Designing a minibinder against a Bacteroidales pyrophosphokinase

The starting design is a 71-residue minibinder that lays two helices against 2-amino-4-hydroxy-6-hydroxymethyldihydropteridine pyrophosphokinase, a folate-pathway enzyme, from Bacteroidales. The structures and binding outcomes here are all predictions, with no experimental measurement behind them.

The target sequence: MKYYLNIGTNLGDRHSNLMRAIALLSAGTGGCQVSSIVQSRAWGFDSPHDFLNVGVALTTSKTARQVLDWIHGIEAQLGSPCHRDAAGHYIDRLVDIDIVYIEQDTATHGRHSRWQQVTIDEPGLTVPHPHLMERPFFLTPLRQLRPATFES

The starting binder: SPDKLREEFLKDLIKFMKNGKLPKKTFKGLLKVLESFSNSLDPNNPAEKKLMKIAKKYIKEFKKKLKKMKQ

Folding the sequences together gives this model.
Amino acid sequence: MKYYLNIGTNLGDRHSNLMRAIALLSAGTGGCQVSSIVQSRAWGFDSPHDFLNVGVALTTSKTARQVLDWIHGIEAQLGSPCHRDAAGHYIDRLVDIDIVYIEQDTATHGRHSRWQQVTIDEPGLTVPHPHLMERPFFLTPLRQLRPATFES
Amino acid sequence: SPDKLREEFLKDLIKFMKNGKLPKKTFKGLLKVLESFSNSLDPNNPAEKKLMKIAKKYIKEFKKKLKKMKQ
């Protein structure tokens, strides 16, 4: 299947965080496509704590659950460790990686690709991402990667 | 513009690969990204041909660097 991921970061050396995450994704799949970097203001003004986001498209035979486990492993490798706030919530990973969109080529004997959108609705795994259409930092990178089935 | 955005990404990627002390696995992963970027460009589009020439130059340079790297 073709996976459309999004990498976000707002801590540390944000460009380095994105490039390291891209490198690990590329190493695991034999290459990937990457969008432009998008900046989102957290507080209504430019800040070194503003989010940077980038889209990544890659092809793998992994299931969506396997990809989710894989990207959680990358997040752990780059942003260690489990930190919790006073309420017990996880705080601060250097990167957040999301599965935003999935499509697959269903052509078996065709001379042309037949792409279909993949929909998943499972505990902890919703595809397309439930906030895709309302978050510009998901939508803008996805459009740049030009999925065959998205807004066509 | 799509050409301006692609040019900006290429510049950022090259800069990061040149100036970082990167582990070999990380550097190899980024080299694959640069190769995929170059292969996605249309040689019949003048703006994309320019980017392809730049990308191919650095791919050659970074392949040499990769062979000399320790893990």
């Amino acid at each position: 299947m073709k996976y459309y991921l999004n990498i976000g970061t707002n801590l540390g050396d944000r460009h380095s965080n994105l490039m390291r995450a891209i490198a690990l994704l590329s190493a695991g799949t034999g290459g990937c496509q990457v969008s432009s970097i998008v900046q989102s203001r957290a507080w209504g003004f430019d800040s070194p704590h503003d989010f940077l986001n980038v889209g990544v498209a890659l092809t793998t035979s992994k299931t969506a659950r396997q990809v989710l486990d894989w990207i959680h492993g990358i997040e752990a490798q780059l942003g260690s460790p489990c930190h919790r706030d006073a309420a017990g919530h996880y705080i601060d990973r250097l990167v957040d990686i999301d599965i935003v969109y999935i499509e697959q080529d269903t052509a078996t004997h065709g001379r042309h690709s037949r792409w279909q959108q993949v929909t998943i609705d499972e505990p902890g795994l919703t595809v397309p991402h439930p906030h895709l259409m309302e978050r510009p930092f998901f939508l803008t990178p996805l459009r740049q990667l030009r999925p065959a089935t998205f807004e066509s | 513009s799509p050409d301006k955005l692609r040019e900006e990404f290429l510049k950022d990627l090259i800069k990061f690969m040149k100036n970082g002390k990167l582990p070999k696995k990380t550097f190899k992963g980024l080299l694959k990204v640069l190769e995929s970027f170059s292969n996605s460009l249309d040689p019949n589009n003048p703006a994309e041909k320019k980017l392809m020439k730049i990308a191919k130059k650095y791919i050659k340079e970074f392949k040499k660097k990769l062979k000399k790297m320790k893990q």

The site is a target helix and the loop that follows it. From the binder's first helix, Leu5 rests on target Ser36, Phe9 on target Val34, and Phe16 on target Ser16 and Met19. From the second, Thr26, Leu30 and Val33 together cover target Met19, Arg20, Ile22 and Ala23, while Lys32 lies against target Gly30. Binder Gly29 makes a backbone hydrogen bond to target Ser26. Each variant carries substitutions in the binder and is compared with the working design, the best one so far.

1. What is the predicted effect on binding of changing aspartate 12 to glutamate and leucine 22 to valine? Neutral. In the first helix, Asp12 only grazes target Met19 and Ile37, whereas the longer glutamate packs against target His15 and Met19. In the binder's loop, valine gives up leucine's faint contact with target Arg20. Binder Phe9, Leu13 and Val33 gain contacts, and Leu30 loses target Met19. The rearrangement brings no net benefit, so the starting design stays.

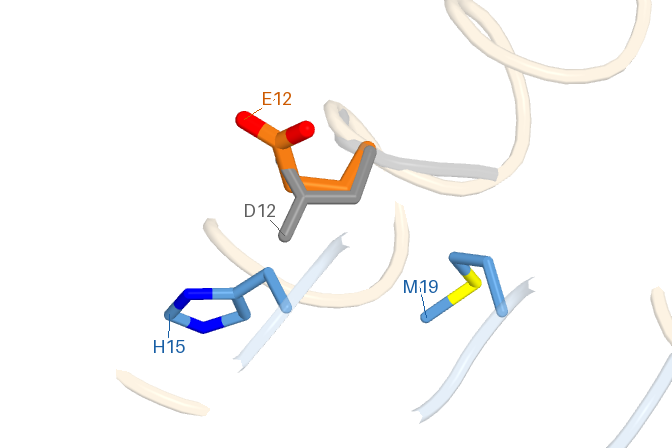
Aspartate 12 to glutamate near target His15 and Met19, with the old binder laid onto the new pose, the old side chain in gray, the new one in orange and target residues in blue. Dashes in these pictures mark polar contacts in a single prediction; the discussion ignores those that don't recur across predictions.

2. Is it true that changing serine 36 to glutamate would impair recognition of the target? No, predicted recognition holds about steady. This second-helix serine brushes target Gly31 and Cys32. The glutamate forms a salt bridge with target Arg20, but with the binder in a different pose. An attractive charge pair need not improve the interface as a whole, and we keep the serine for now.

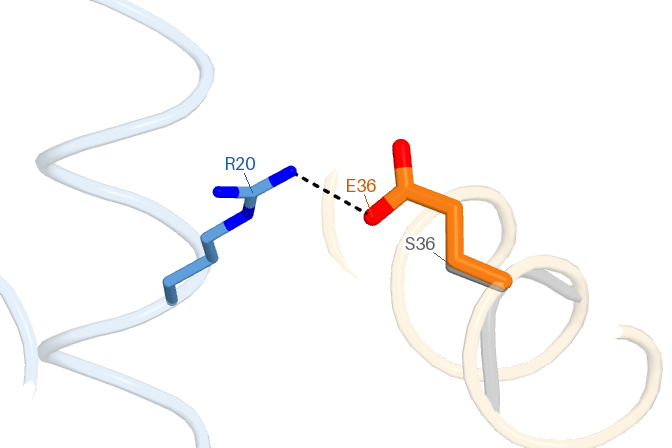
Serine 36 to glutamate with target Arg20, the old binder laid onto the new pose.

3. Is binding gained or reduced on changing phenylalanine 16 to asparagine? Reduced, the prediction says. The phenyl ring covers target Ser16 and Met19, and with asparagine there is no reliable pose. A small polar amide is probably a poor replacement for a broad nonpolar face against methionine. Phe16 stays.

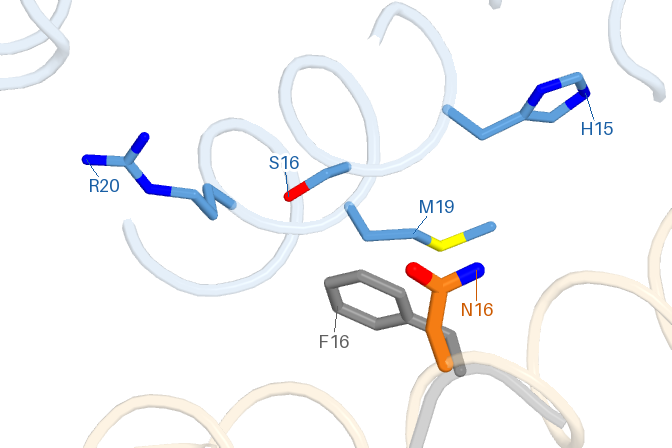
Phenylalanine 16 to asparagine, with target His15, Ser16, Met19 and Arg20.

4. Would a variant changing glycine 29 to phenylalanine be preferred over the working design? No, the working design is predicted to bind far better. Gly29 brings the second helix close enough for its backbone to hydrogen bond with target Ser26, and the variant finds no convincing placement. The likely reason is that a ring has no room where the two proteins approach so closely.

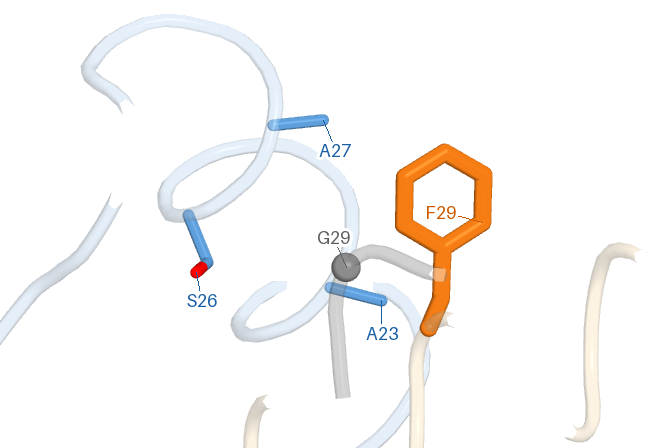
Glycine 29 to phenylalanine, with target Ala23, Ser26 and Ala27.

5. Does changing serine 36 to valine compromise recognition of the target? No, predicted recognition improves. Where serine only skims the target loop, valine packs against its Cys32 and Gln33. Elsewhere, binder Leu13 gains contact with target Met19 as Leu30 loses it. The compact, branched side chain seems to fill the space beside the loop better than serine does. This variant becomes the working design.

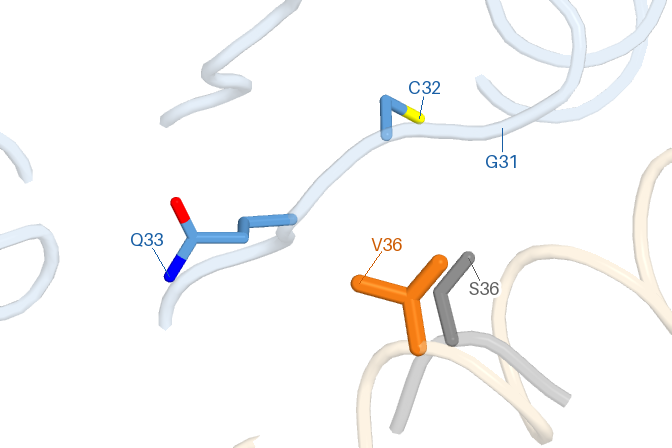
Serine 36 to valine, with target Gly31, Cys32 and Gln33.

6. Would changing aspartate 12 to methionine make a stronger or a weaker candidate? A much weaker one, by prediction. Asp12 is in only slight contact with target His15 and Met19, yet the methionine variant has no dependable pose. Such light contacts do not explain so large a loss. We retain the aspartate.

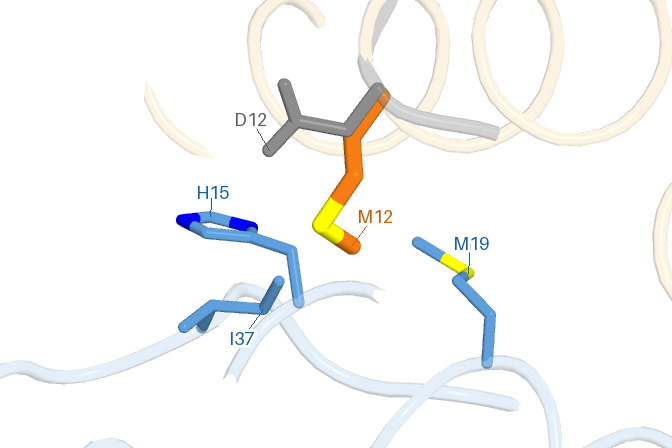
Aspartate 12 to methionine near target His15, Met19 and Ile37, with the variant laid onto the earlier design's pose.

7. What does changing phenylalanine 9 to methionine do to predicted binding? The effect is strongly negative. In the working design, Phe9 sits on a nonpolar patch formed by target Met19, Val34 and Ile37. With methionine, the binder cannot be placed with confidence. Trading a rigid ring for a flexible chain may cost too much in this particular background, and the substitution is set aside.

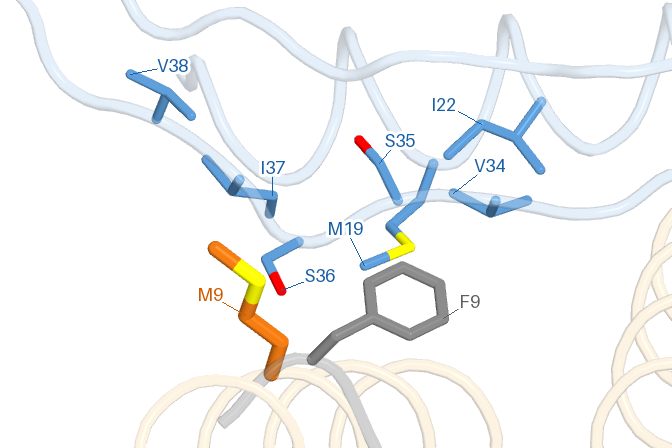
Phenylalanine 9 to methionine near target Met19, Ile22, Val34 and Ile37, with the variant laid onto the earlier design's pose.

8. Changing glycine 29 to valine would impair recognition: true or false? True, and the predicted loss is large. Again the glycine's backbone hydrogen bond to target Ser26 gives way to an uncertain pose. Valine is much smaller than phenylalanine, but it branches right beside the backbone. Both results suggest that this spot has very little room for a side chain, and Gly29 remains.

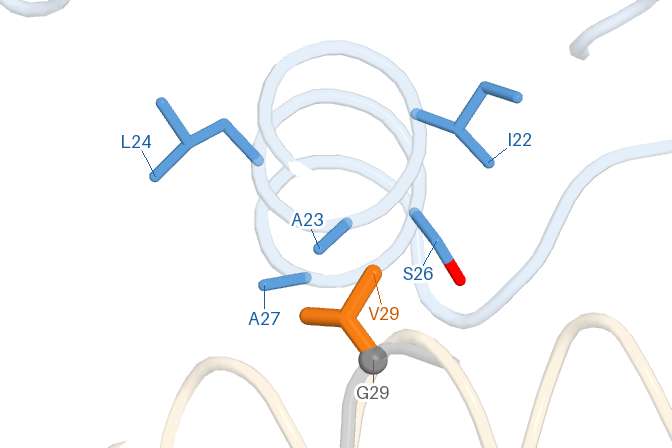
Glycine 29 to valine near target Ile22, Ala23, Leu24, Ser26 and Ala27, with the variant laid onto the earlier design's pose.

9. Do we gain or lose binding by changing phenylalanine 16 to aspartate? We lose a great deal of predicted binding. The ring now lies across target Ser16, Met19 and Arg20, and the aspartate variant settles into no trustworthy pose. You might hope for a salt bridge to the arginine, but a short carboxylate presumably cannot replace the ring's packing and is costly to bury. We keep Phe16.

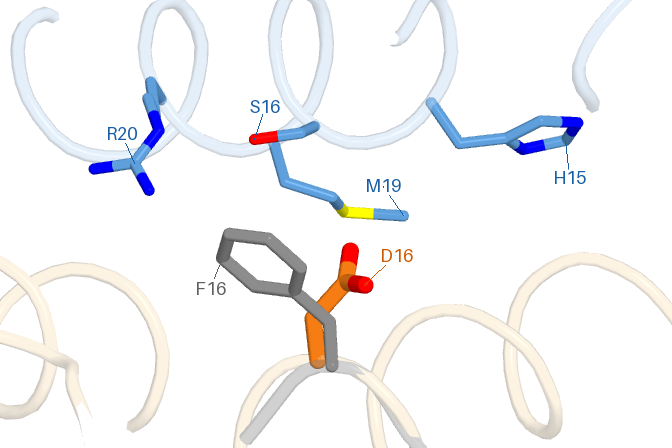
Phenylalanine 16 to aspartate near target His15, Ser16, Met19 and Arg20, with the variant laid onto the earlier design's pose.

10. Should we prefer a variant that changes phenylalanine 16 to tyrosine? No, the working design is expected to bind better. Tyrosine still packs on target Ser16 and Met19, but loses the contact with target Arg20. Its hydroxyl may shift the ring or sit poorly at the interface. All three replacements here add polarity and all fare worse, so phenylalanine stays.

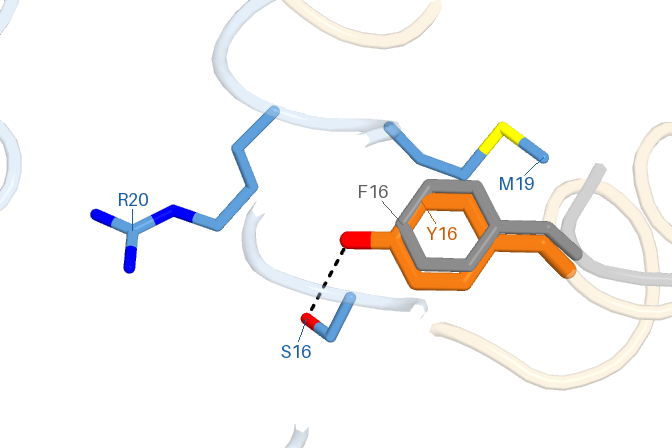
Phenylalanine 16 to tyrosine, with target Ser16, Met19 and Arg20.

11. Is recognition compromised by changing glycine 20 to histidine? No, it is predicted to improve greatly. This glycine, in the loop between the binder's helices, has no lasting contact with the target, and histidine only brushes target Arg20. Binder Phe9 and Leu13 even lose their packing on target Met19. The contacts do not account for the gain, though replacing a flexible glycine might steady the loop. His20 joins Val36 in the working design.

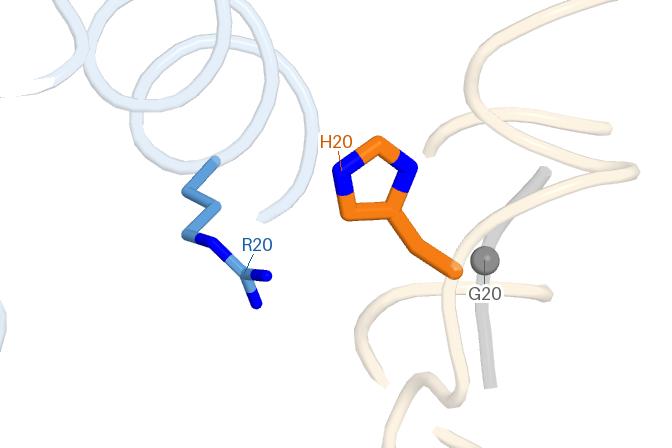
Glycine 20 to histidine, with target Arg20.

12. With His20 in place, does changing aspartate 12 to methionine give a stronger or a weaker candidate? Much weaker, the prediction suggests. Asp12 now packs on target His15. Methionine lies against target Met19 and Ile37 instead, while binder Val36 loses target Cys32. Reaching for that nonpolar patch may disturb how the rest of the binder sits. Methionine has now done badly here in two backgrounds, and Asp12 stays.

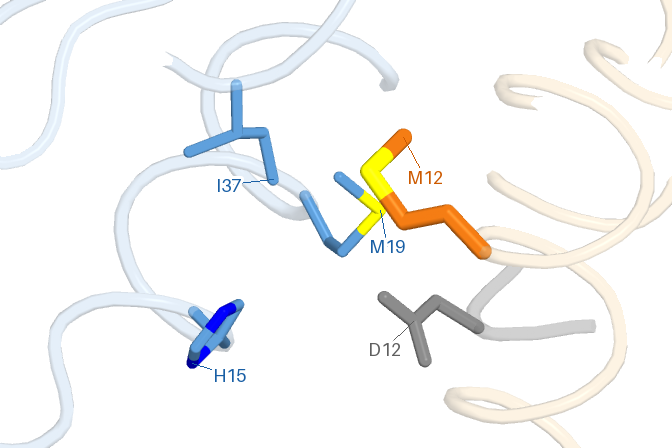
Aspartate 12 to methionine, with target His15, Met19 and Ile37.

13. What is the expected effect on binding of changing lysine 32 to glutamate and valine 36 to alanine? Strongly negative. In the working design, Lys32 lies on target Gly30 and Val36 on target Gly31, Cys32 and Gln33, while the variant has no reliable pose. One substitution reverses a charge and the other trims a packing side chain, both facing the same target loop. We cannot tell which does the damage, and we take neither.

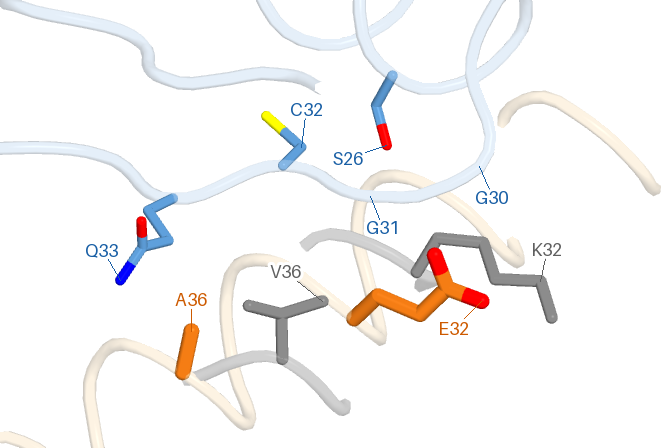
Valine 36 to alanine and lysine 32 to glutamate, with target Ser26, Gly30, Gly31, Cys32 and Gln33.

14. Is it true that changing phenylalanine 9 to methionine and serine 40 to asparagine would impair recognition? No, recognition is predicted to improve. Phe9 by now packs only on target Val34, whereas methionine reaches target Met19, Val34 and Ile37. In the second helix, Asn40 lightly touches target Gln33, where serine had no regular partner. Recall that methionine 9 did very badly in variant 7. Its flexibility may suit the interface now that His20 is present, or Asn40 may make the difference, and we cannot separate these possibilities. Both substitutions enter the working design.

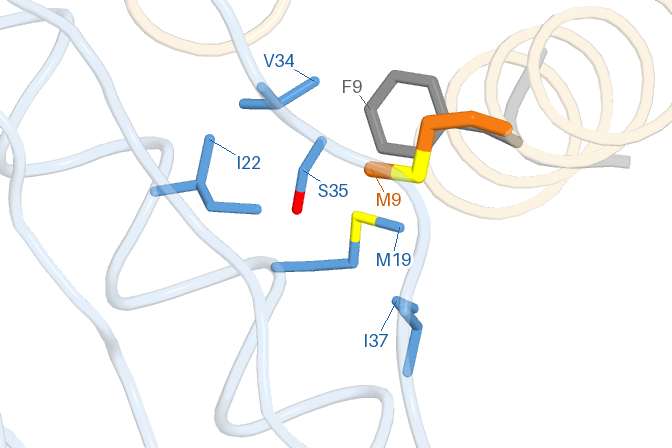
Phenylalanine 9 to methionine, with target Met19, Ile22, Val34, Ser35 and Ile37.

15. Is binding gained or reduced on changing valine 33 to isoleucine and valine 36 to asparagine? Sharply reduced, in the prediction. Binder Val33 rests on target Val34, and Val36 on target Gly31, Cys32 and Gln33. With the pair replaced, no credible pose emerges. Isoleucine could crowd a snug spot, or asparagine could be a poor match for the surface that valine covers. Either might be responsible, so both valines stay.

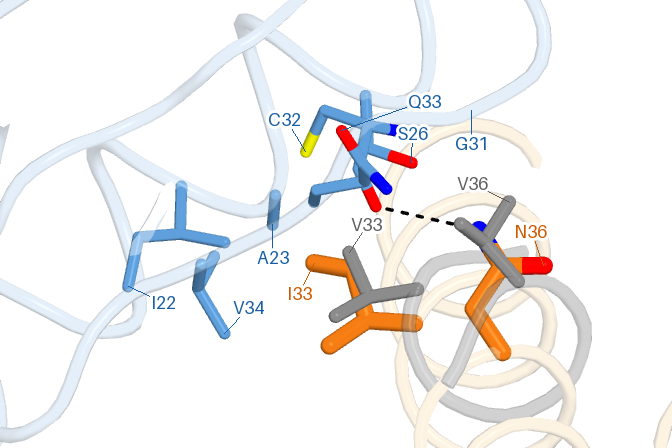
Valine 33 to isoleucine and valine 36 to asparagine, with target Ile22, Ala23, Ser26 and Gly31 through Val34.

16. Would we favor a variant changing leucine 5 to alanine and aspartate 12 to leucine? No, neither it nor the working design is predicted to bind better. Alanine keeps only a trace of Leu5's contact with target Ser36. Leu12 retains target His15 and adds Met19, while binder Val36 loses target Gly31. Gains and losses may cancel, and the working design is unchanged. Notice that position 12 can do without its charge here, so lost charge alone is unlikely to explain methionine's results.

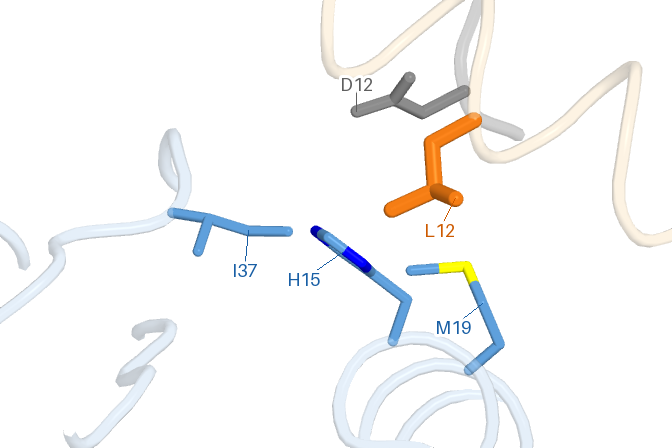
Aspartate 12 to leucine, with target His15, Met19 and Ile37.

17. Does changing lysine 25 to isoleucine compromise recognition? No, predicted recognition is essentially unaffected. Both side chains pack on target Ala27 from the binder's second helix. The hydrocarbon part of lysine probably covers this small residue as well as isoleucine does, and Lys25 is kept.

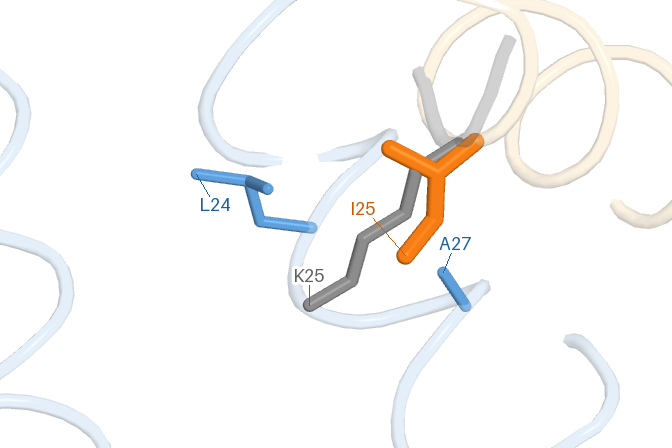
Lysine 25 to isoleucine, with target Leu24 and Ala27.

The best design overall is variant 14, which carries Met9, His20, Val36 and Asn40. It has a confidently modelled interface and is predicted to bind far better than the start.

Its sequence: SPDKLREEMLKDLIKFMKNHKLPKKTFKGLLKVLEVFSNNLDPNNPAEKKLMKIAKKYIKEFKKKLKKMKQ

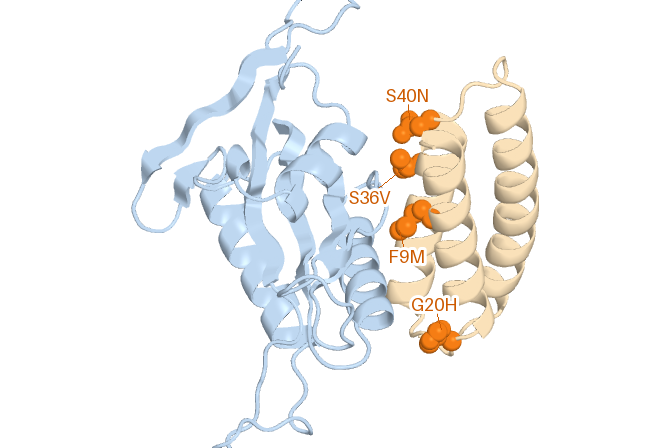
The whole final complex, with the target in pale blue, the binder in pale orange and the side chains that differ from the start as orange spheres.

What, then, does this target want from a binder? The predictions favor close, mostly nonpolar packing along its helix and loop. On the binder's first helix, that means phenylalanine at 16 across target Ser16, Met19 and Arg20, Leu13 on target Met19, and a nonpolar residue at 9 on target Met19, Val34 and Ile37. Methionine is favored at 9 only in the company of His20 and Asn40. On the second helix, the predictions favor glycine at 29, with its backbone bonded to target Ser26, and valine at 36 against target Gly31, Cys32 and Gln33. Binder Thr26 and Leu30 cover target Ala23, and Lys32 and Val33 line the target loop, though none of these four is tested alone. Histidine at binder position 20 is strongly favored over glycine despite making little contact, while position 25 accepts either lysine or isoleucine.

The predictions argue against bulky or branched side chains at binder position 29, added polarity at 16, and methionine at 12. They also disfavor glutamate 32 paired with alanine 36, and isoleucine 33 paired with asparagine 36. A new salt bridge or extra contact does not by itself raise predicted binding, and each substitution has to be judged in the design that carries it.